Researcher: The target is a polyketide cyclase from Bacillales: MNGKEIYQVWMNAWNKDISILHDITDENCTVHQAKTEGKDSDSTKGVKALMDVVESAKYYFENVQMSPVVQPIAEGDYVSARWNFKGSYNGNMEGARAEKGKHVSFDGTDIFRIKNGKIKDYWVSSDVIDFMNQLEAF

The starting nanobody, numbered sequentially, is: QVQLQESGGGLVQAGGSLRLSCAGSGRTISDMLMAWFRQAPGKEREFVSSILWDGETTVYRDSVKGRFTIARDNAANAVYLQMNSLKPEDTAVYYCAAFESVFFKWYWGQGTQVTVSS

Backbone model:
Amino acid sequence: MNGKEIYQVWMNAWNKDISILHDITDENCTVHQAKTEGKDSDSTKGVKALMDVVESAKYYFENVQMSPVVQPIAEGDYVSARWNFKGSYNGNMEGARAEKGKHVSFDGTDIFRIKNGKIKDYWVSSDVIDFMNQLEAF
Amino acid sequence: QVQLQESGGGLVQAGGSLRLSCAGSGRTISDMLMAWFRQAPGKEREFVSSILWDGETTVYRDSVKGRFTIARDNAANAVYLQMNSLKPEDTAVYYCAAFESVFFKWYWGQGTQVTVSS
Repeated sequence: MNGKEIYQVWMNAWNKDISILHDITDENCTVHQAKTEGKDSDSTKGVKALMDVVESAKYYFENVQMSPVVQPIAEGDYVSARWNFKGSYNGNMEGARAEKGKHVSFDGTDIFRIKNGKIKDYWVSSDVIDFMNQLEAF
Repeated sequence: QVQLQESGGGLVQAGGSLRLSCAGSGRTISDMLMAWFRQAPGKEREFVSSILWDGETTVYRDSVKGRFTIARDNAANAVYLQMNSLKPEDTAVYYCAAFESVFFKWYWGQGTQVTVSS
């Protein structure tokens, strides 16, 4: 499966069925974060790591829809796209003052590294200030 | 996972100053949105100030603008809150918090008590 096809599966995991990630995720897939102080066992690996990204966002939002703003661009082992996230805030974020049911829409960018037709690495950057302003977390 | 430890709280008279520190460990905080929250007895936890990873983009609660200054030192893995012209209304437990945007998660410190006497 090429990078653009894998990106479509990623969108379908958000929008339809998260379980489809099981077929396209390497057993050692890494979701990249800030460096940890030498603790190798702190990070979840594999499909659960990617599922946790989706499930963590859905803990705060209902009726989530992900869509490309910039269609996936692939080169070598990498695929990247800019996305839009839409959802209804469910009131679950401590410190946020937005009402339950508030519609949010914000953008971000992901990068996947693909190895042997499977997701091996994931990076994401979200428009956090925009997101936090919409939730009135300031 | 990141661990946050606040220090610098205490008892101060109205009009005085305190500097709060927040030390991060277990993980660098250099790419995280950092914030201070506070909670007075019987009240909900409320936002005080935040600073983006660039060290320049800051937000302040209106009631503290001009009196409080947030800063970060990424080399020290630390965030600070300089609190000047303190008022009795500033009395609260102050919490350092880090927002991890990949998983939409706040990490919280244990809090440090600030008490401003009239």

Modeller: Every structure and outcome here is computed, not measured.

Researcher: The first mutant changes binder leucine 33 to methionine. Leu33 rests against target Met132 and Phe138. Would it be a stronger or weaker candidate?

Modeller: Neither; it is predicted to be equivalent. Methionine, similarly hydrophobic, keeps both contacts. The baseline stays.

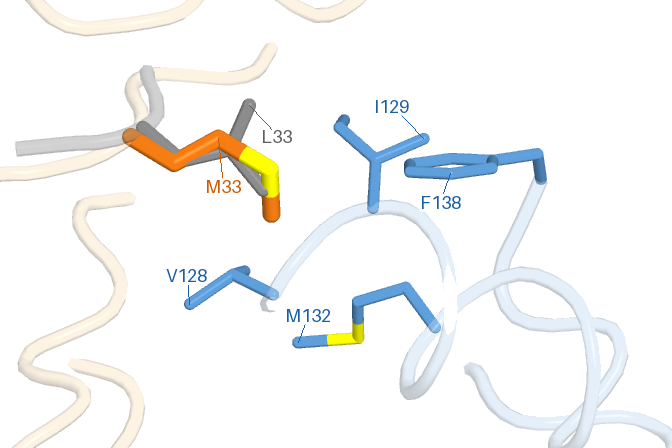
Binder leucine 33 to methionine near target Met132 and Phe138, with the old side chain gray, the new orange and the target blue. These views use one predicted model apiece and draw its polar contacts as dashes; the description keeps to bonds found in a majority of the models.

Researcher: Next are glycine 26 to histidine, valine 59 to tyrosine and tryptophan 106 to leucine. On the target, Gly26 grazes Thr36 and Glu37, Val59 meets Phe138, and Trp106 covers Met93 and Met132. Is this a poorer binder?

Modeller: Yes, as modelled. His26 brushes target Lys39, Tyr59 shifts to Ile129, and Leu106 only skims Glu94. Uncovering the methionines may hurt, but the edits aren't separated.

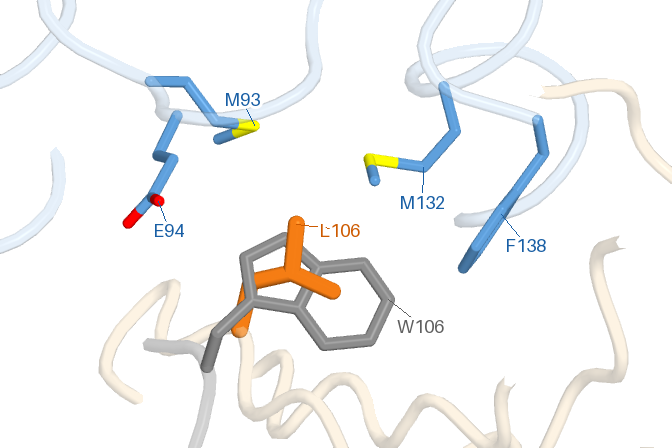
Binder tryptophan 106 to leucine, with target Met93, Glu94 and Met132.

Researcher: Glu56 has no steady target contact. Does glutamate 56 to isoleucine weaken binding?

Modeller: No, predicted binding is stronger, and this becomes the baseline. Ile56 makes no steady contact either, and binder Phe99 loses target Met93, so the contacts don't explain the gain.

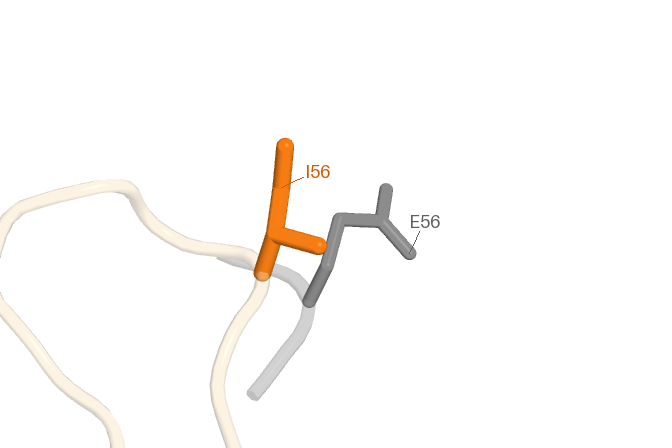
Binder glutamate 56 to isoleucine, with no target residue close enough to draw.

Researcher: Phe99 sits against target Val128, Phe131 and Met132. Does phenylalanine 99 to histidine improve or worsen binding?

Modeller: It greatly worsens predicted binding. His99 keeps Phe131 and Met132 but loses Val128, and contacts shift elsewhere. A smaller, more polar ring probably suits this hydrophobic patch badly.

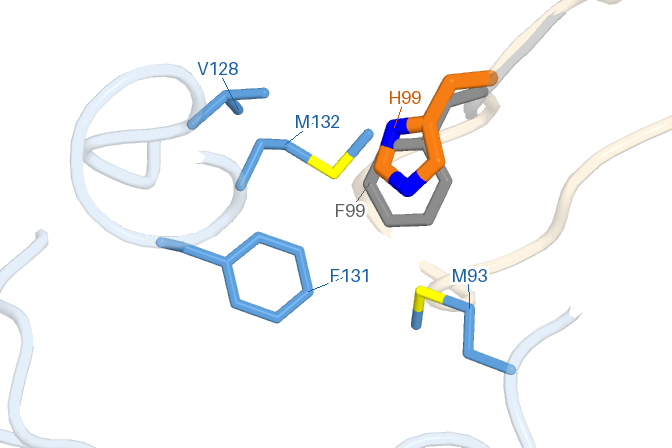
Binder phenylalanine 99 to histidine, with target Val128, Phe131 and Met132.

Researcher: Val102 touches target Val124. Would valine 102 to isoleucine make a stronger or weaker candidate?

Modeller: Neither, by prediction. Ile102 also reaches target Val31, so there seems to be room for the extra carbon but little reward. The baseline stays.

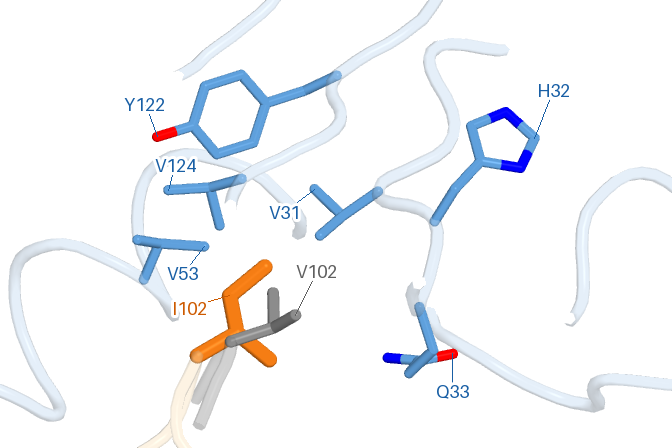
Binder valine 102 to isoleucine, with target Val31 and Val124.

Researcher: Now leucine 33 to serine with phenylalanine 104 to tyrosine. Leu33 touches target Phe138, while Phe104 nestles among target Ala57, Tyr60, Phe106 and Phe131. Is this mutant poorer?

Modeller: Yes, it is expected to bind less well. Tyr104 keeps those neighbours and hydrogen-bonds to Tyr60 through its backbone, while Ser33 merely grazes target Val128. Lost hydrophobic contact at 33 or a hydroxyl in the pocket could be responsible.

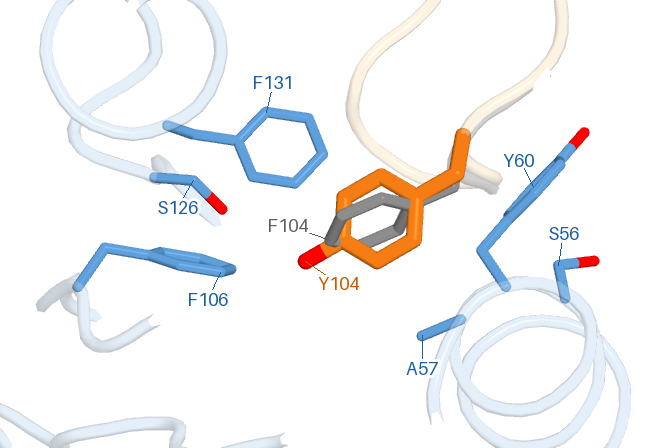
Binder phenylalanine 104 to tyrosine, with target Ala57, Tyr60, Phe106 and Phe131.

Researcher: Glu100 hydrogen-bonds to target Gln33. Does glutamate 100 to tyrosine, with phenylalanine 104 to isoleucine in that same pocket, weaken binding?

Modeller: Yes, in the prediction. Tyr100 lies against Gln33 without the hydrogen bond, and Ile104 loses target Phe106. Either the missing bond or isoleucine's branched shape might matter.

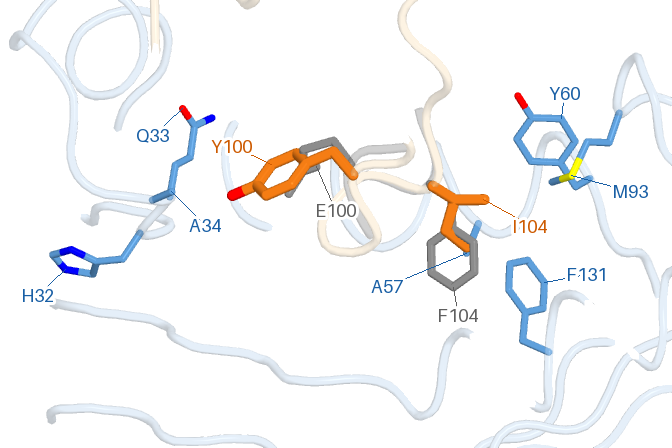
Binder glutamate 100 to tyrosine and phenylalanine 104 to isoleucine, with target Gln33, Tyr60 and Phe131.

Researcher: Gly26 just brushes target Ser41. Does glycine 26 to glutamine improve or worsen binding?

Modeller: Neither; the prediction looks neutral, and the baseline stays. Gln26 remains peripheral. Binder Glu100 loses its hydrogen bond to target Gln33, suggesting that bond is not essential.

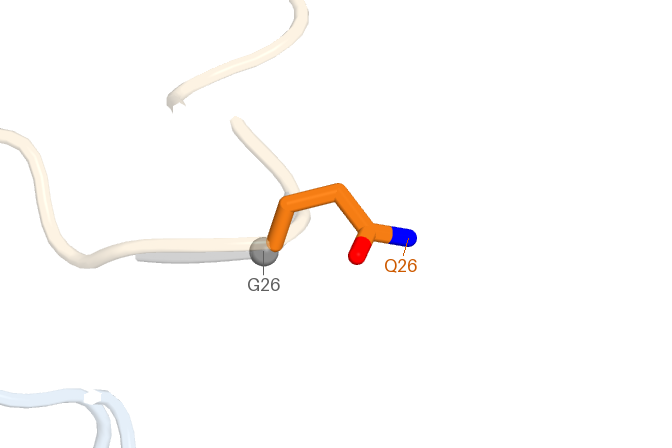
Binder glycine 26 to glutamine, with no target residue close enough to draw.

Researcher: Leu52 contacts target Ile129, and Phe104 fills the pocket by target Tyr60. Would leucine 52 to glycine with phenylalanine 104 to serine be stronger or weaker?

Modeller: Far weaker, the prediction suggests. The binder can no longer be placed reliably. Both edits strip away hydrophobic bulk, which probably costs too much together.

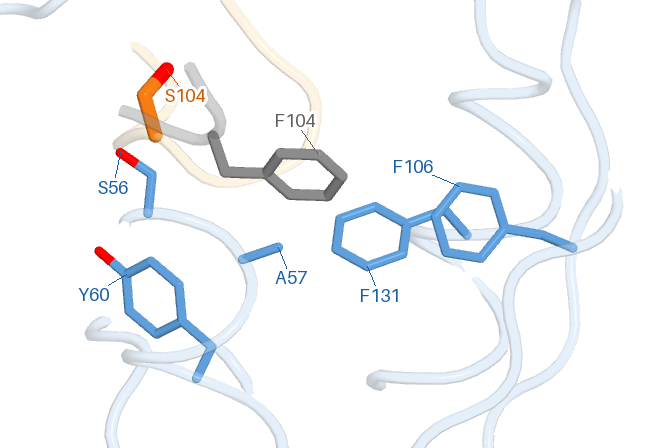
Binder phenylalanine 104 to serine, with target Ala57, Tyr60 and Phe131.

Researcher: Next come threonine 28 to serine, glutamate 100 to asparagine and phenylalanine 104 to leucine. On the target, Thr28 touches Ala34 and makes a backbone hydrogen bond to Thr36, Glu100 bonds to Gln33, and Phe104 occupies its pocket. Is this poorer?

Modeller: No, it is computed to be equivalent, so the baseline stays. Ser28 only skims Thr36, Asn100 keeps the bond, and Leu104 retains just Ala57. Position 104 apparently need not be aromatic.

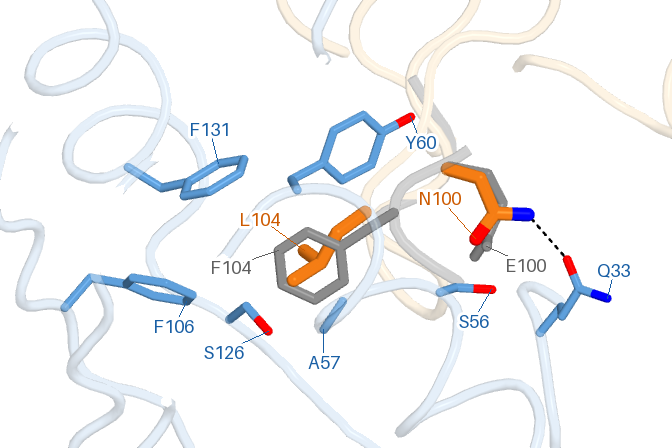
Binder glutamate 100 to asparagine and phenylalanine 104 to leucine, with target Gln33 and Ala57.

Researcher: Do valine 59 to methionine, phenylalanine 99 to valine and valine 102 to proline weaken binding? The old residues meet target Phe138, the patch around Phe131, and Val124, respectively.

Modeller: Yes, predicted binding is much weaker, with no dependable placement. Valine may underfill the patch and proline may distort the CDR3 loop, but neither is isolated.

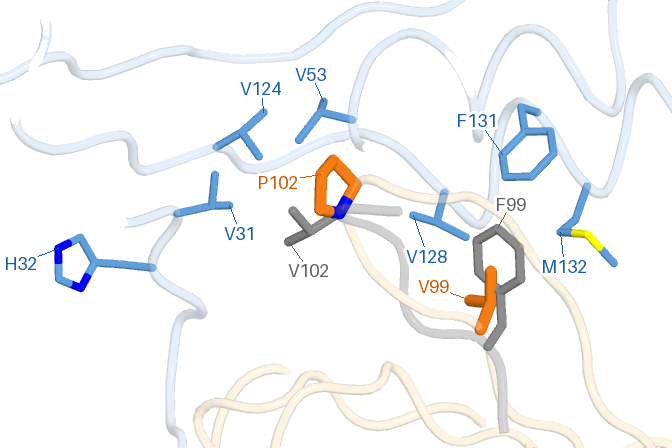
Binder phenylalanine 99 to valine and valine 102 to proline, with target Val124, Val128 and Phe131.

Researcher: Leu33 touches target Phe138, Ser50 grazes it, and Phe104 sits by target Tyr60. Do leucine 33 to arginine, serine 50 to methionine and phenylalanine 104 to proline improve or worsen binding?

Modeller: They worsen it sharply in the prediction, leaving the complex uncertain. Arginine brings charge to a hydrophobic surface, and proline restricts the backbone and removes its amide hydrogen. Any of the three edits could contribute.

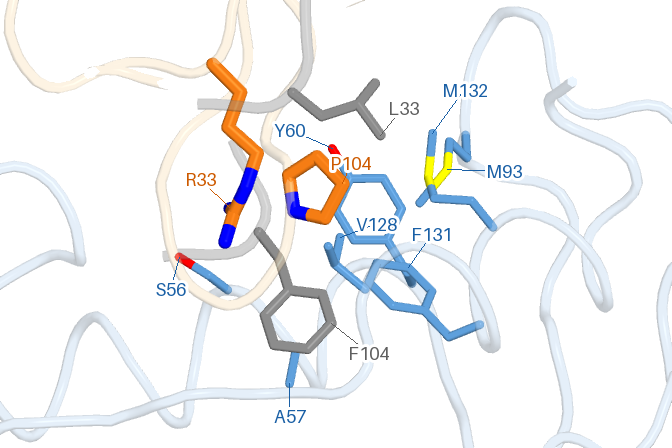
Binder leucine 33 to arginine and phenylalanine 104 to proline, with target Tyr60, Val128 and Met132.

Researcher: Consider phenylalanine 99 to valine with phenylalanine 103 to leucine. Phe99 covers the target's Phe131 patch. Phe103 touches target Val31, Gln33, Asp52 and Val53, with a backbone hydrogen bond to Ser56. Stronger or weaker?

Modeller: Far weaker, as modelled, and no trustworthy binding arrangement emerges. Losing both rings probably leaves two central sites underfilled.

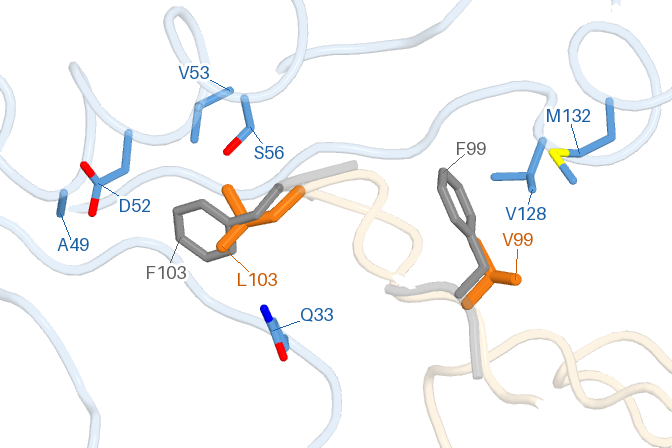
Binder phenylalanine 99 to valine and phenylalanine 103 to leucine, with target Val53, Ser56 and Val128.

Researcher: Now threonine 28 to serine with phenylalanine 103 to tyrosine. Thr28 meets target Ala34 and Thr36, and Phe103 lies by target Asp52 and Val53. Is this poorer?

Modeller: No, it is predicted to bind better and becomes the baseline. Ser28 keeps Ala34, and Tyr103 contacts Asp52, Val53 and Ser56. Binder Phe99, Phe104 and Trp108 gain target Met93, Phe61 and Glu94, respectively. Tyrosine may suit this partly polar site, though neither edit is tested alone.

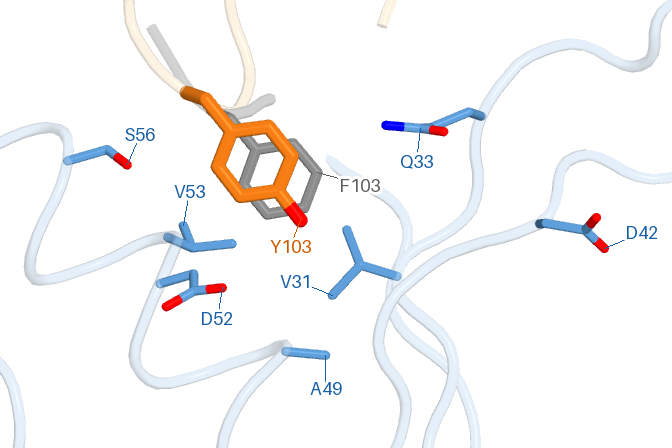
Binder phenylalanine 103 to tyrosine, with target Asp52, Val53 and Ser56.

Researcher: Do aspartate 31 to leucine, serine 50 to phenylalanine and phenylalanine 99 to aspartate weaken binding? On the target, Asp31 hydrogen-bonds to Ala34's backbone, Ser50 touches Phe138, and Phe99 covers its patch, including Met93.

Modeller: Yes, predicted binding falls steeply, and the binder's position is unresolved. Burying a charge at 99 is a likely cause, although a lost hydrogen bond at 31 or crowding at 50 may contribute.

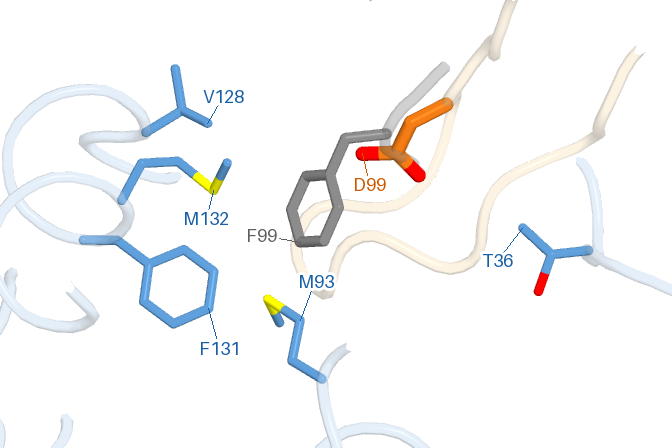
Binder phenylalanine 99 to aspartate, with target Met93, Val128, Phe131 and Met132.

Researcher: Do leucine 33 to glutamate, leucine 52 to asparagine and tyrosine 103 to glycine improve or worsen binding? On the target, Leu33 touches Met132 and Phe138, Leu52 meets Ile129, and Tyr103 lies against Asp52, Val53 and Ser56.

Modeller: They are expected to worsen it greatly. No convincing complex forms, plausibly because two hydrophobic contacts turn polar while a central ring disappears.

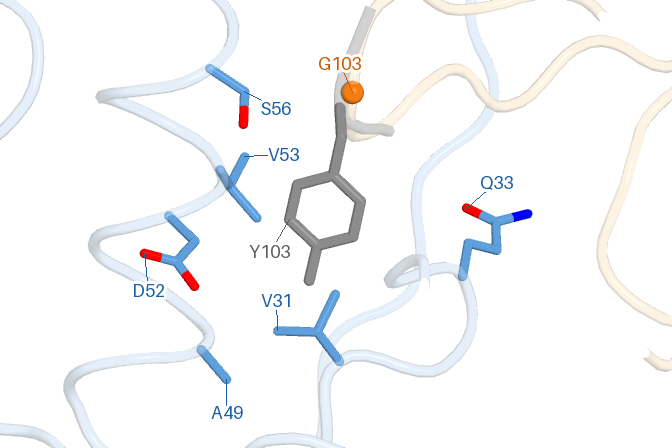
Binder tyrosine 103 to glycine, with target Asp52, Val53 and Ser56.

Researcher: Take serine 50 to threonine, glutamate 100 to aspartate and phenylalanine 104 to leucine. On the target, Ser50 touches Phe138, Glu100 bonds to Gln33, and Phe104 meets Ala57, Tyr60, Phe61, Met93, Phe106 and Phe131. Stronger or weaker?

Modeller: Stronger, by prediction, making it the baseline. Thr50 and Asp100 keep their partners. Leu104 retains Ala57, Tyr60 and Phe131, with a backbone hydrogen bond to Tyr60, while binder Leu33 trades Phe138 for target Val128. The fit may be subtly better, but the contacts don't single out a cause.

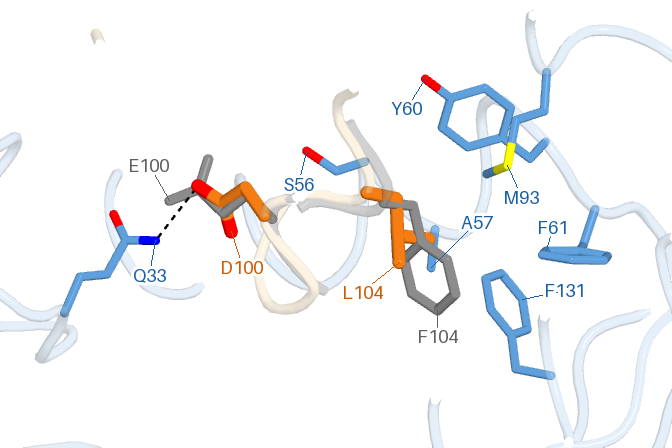
Binder glutamate 100 to aspartate and phenylalanine 104 to leucine, with target Gln33, Tyr60 and Phe131.

Researcher: Which design is best overall?

Modeller: That last mutant, which carries Ser28, Thr50, Ile56, Asp100, Tyr103 and Leu104. It has a confidently modelled interface and is predicted to bind far better than the start: QVQLQESGGGLVQAGGSLRLSCAGSGRSISDMLMAWFRQAPGKEREFVSTILWDGITTVYRDSVKGRFTIARDNAANAVYLQMNSLKPEDTAVYYCAAFDSVYLKWYWGQGTQVTVSS

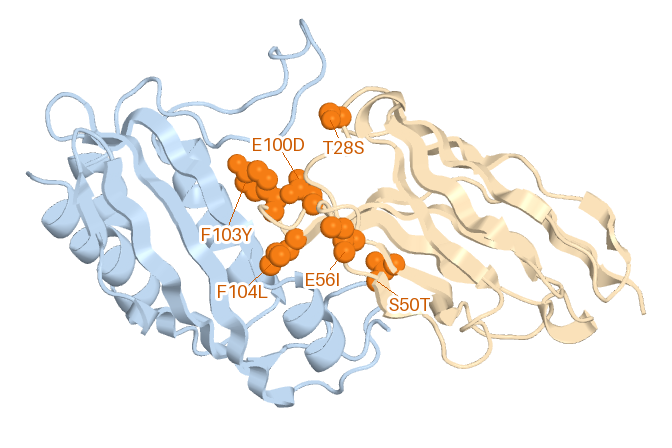
The final complex, with the target pale blue, the binder pale orange and the changed side chains as orange spheres.

Researcher: What does this target want from a binder?

Modeller: The predictions favor a largely hydrophobic CDR3. The clearest case is Phe99 against target Met93, Val128, Phe131 and Met132, where even histidine costs heavily. They favor a ring at 103, tyrosine in the best design, beside target Asp52, Val53 and Ser56, and leucine or phenylalanine at 104 by target Ala57, Tyr60 and Phe131. Position 102 accepts valine or isoleucine, and Trp106 covers the target's two methionines.

Around that core, the better designs keep binder 33, 52 and 59 hydrophobic and 50 small, facing the target's stretch from Val128 to Phe138. Binder Asp31 and a polar residue at 100 supply hydrogen bonds to target Ala34 and Gln33. Ile56 is favored without an evident contact.

The predictions disfavor charges against the hydrophobic patches, prolines in CDR3, and cutting the core side chains down to glycine or serine, though these warnings come from combined edits.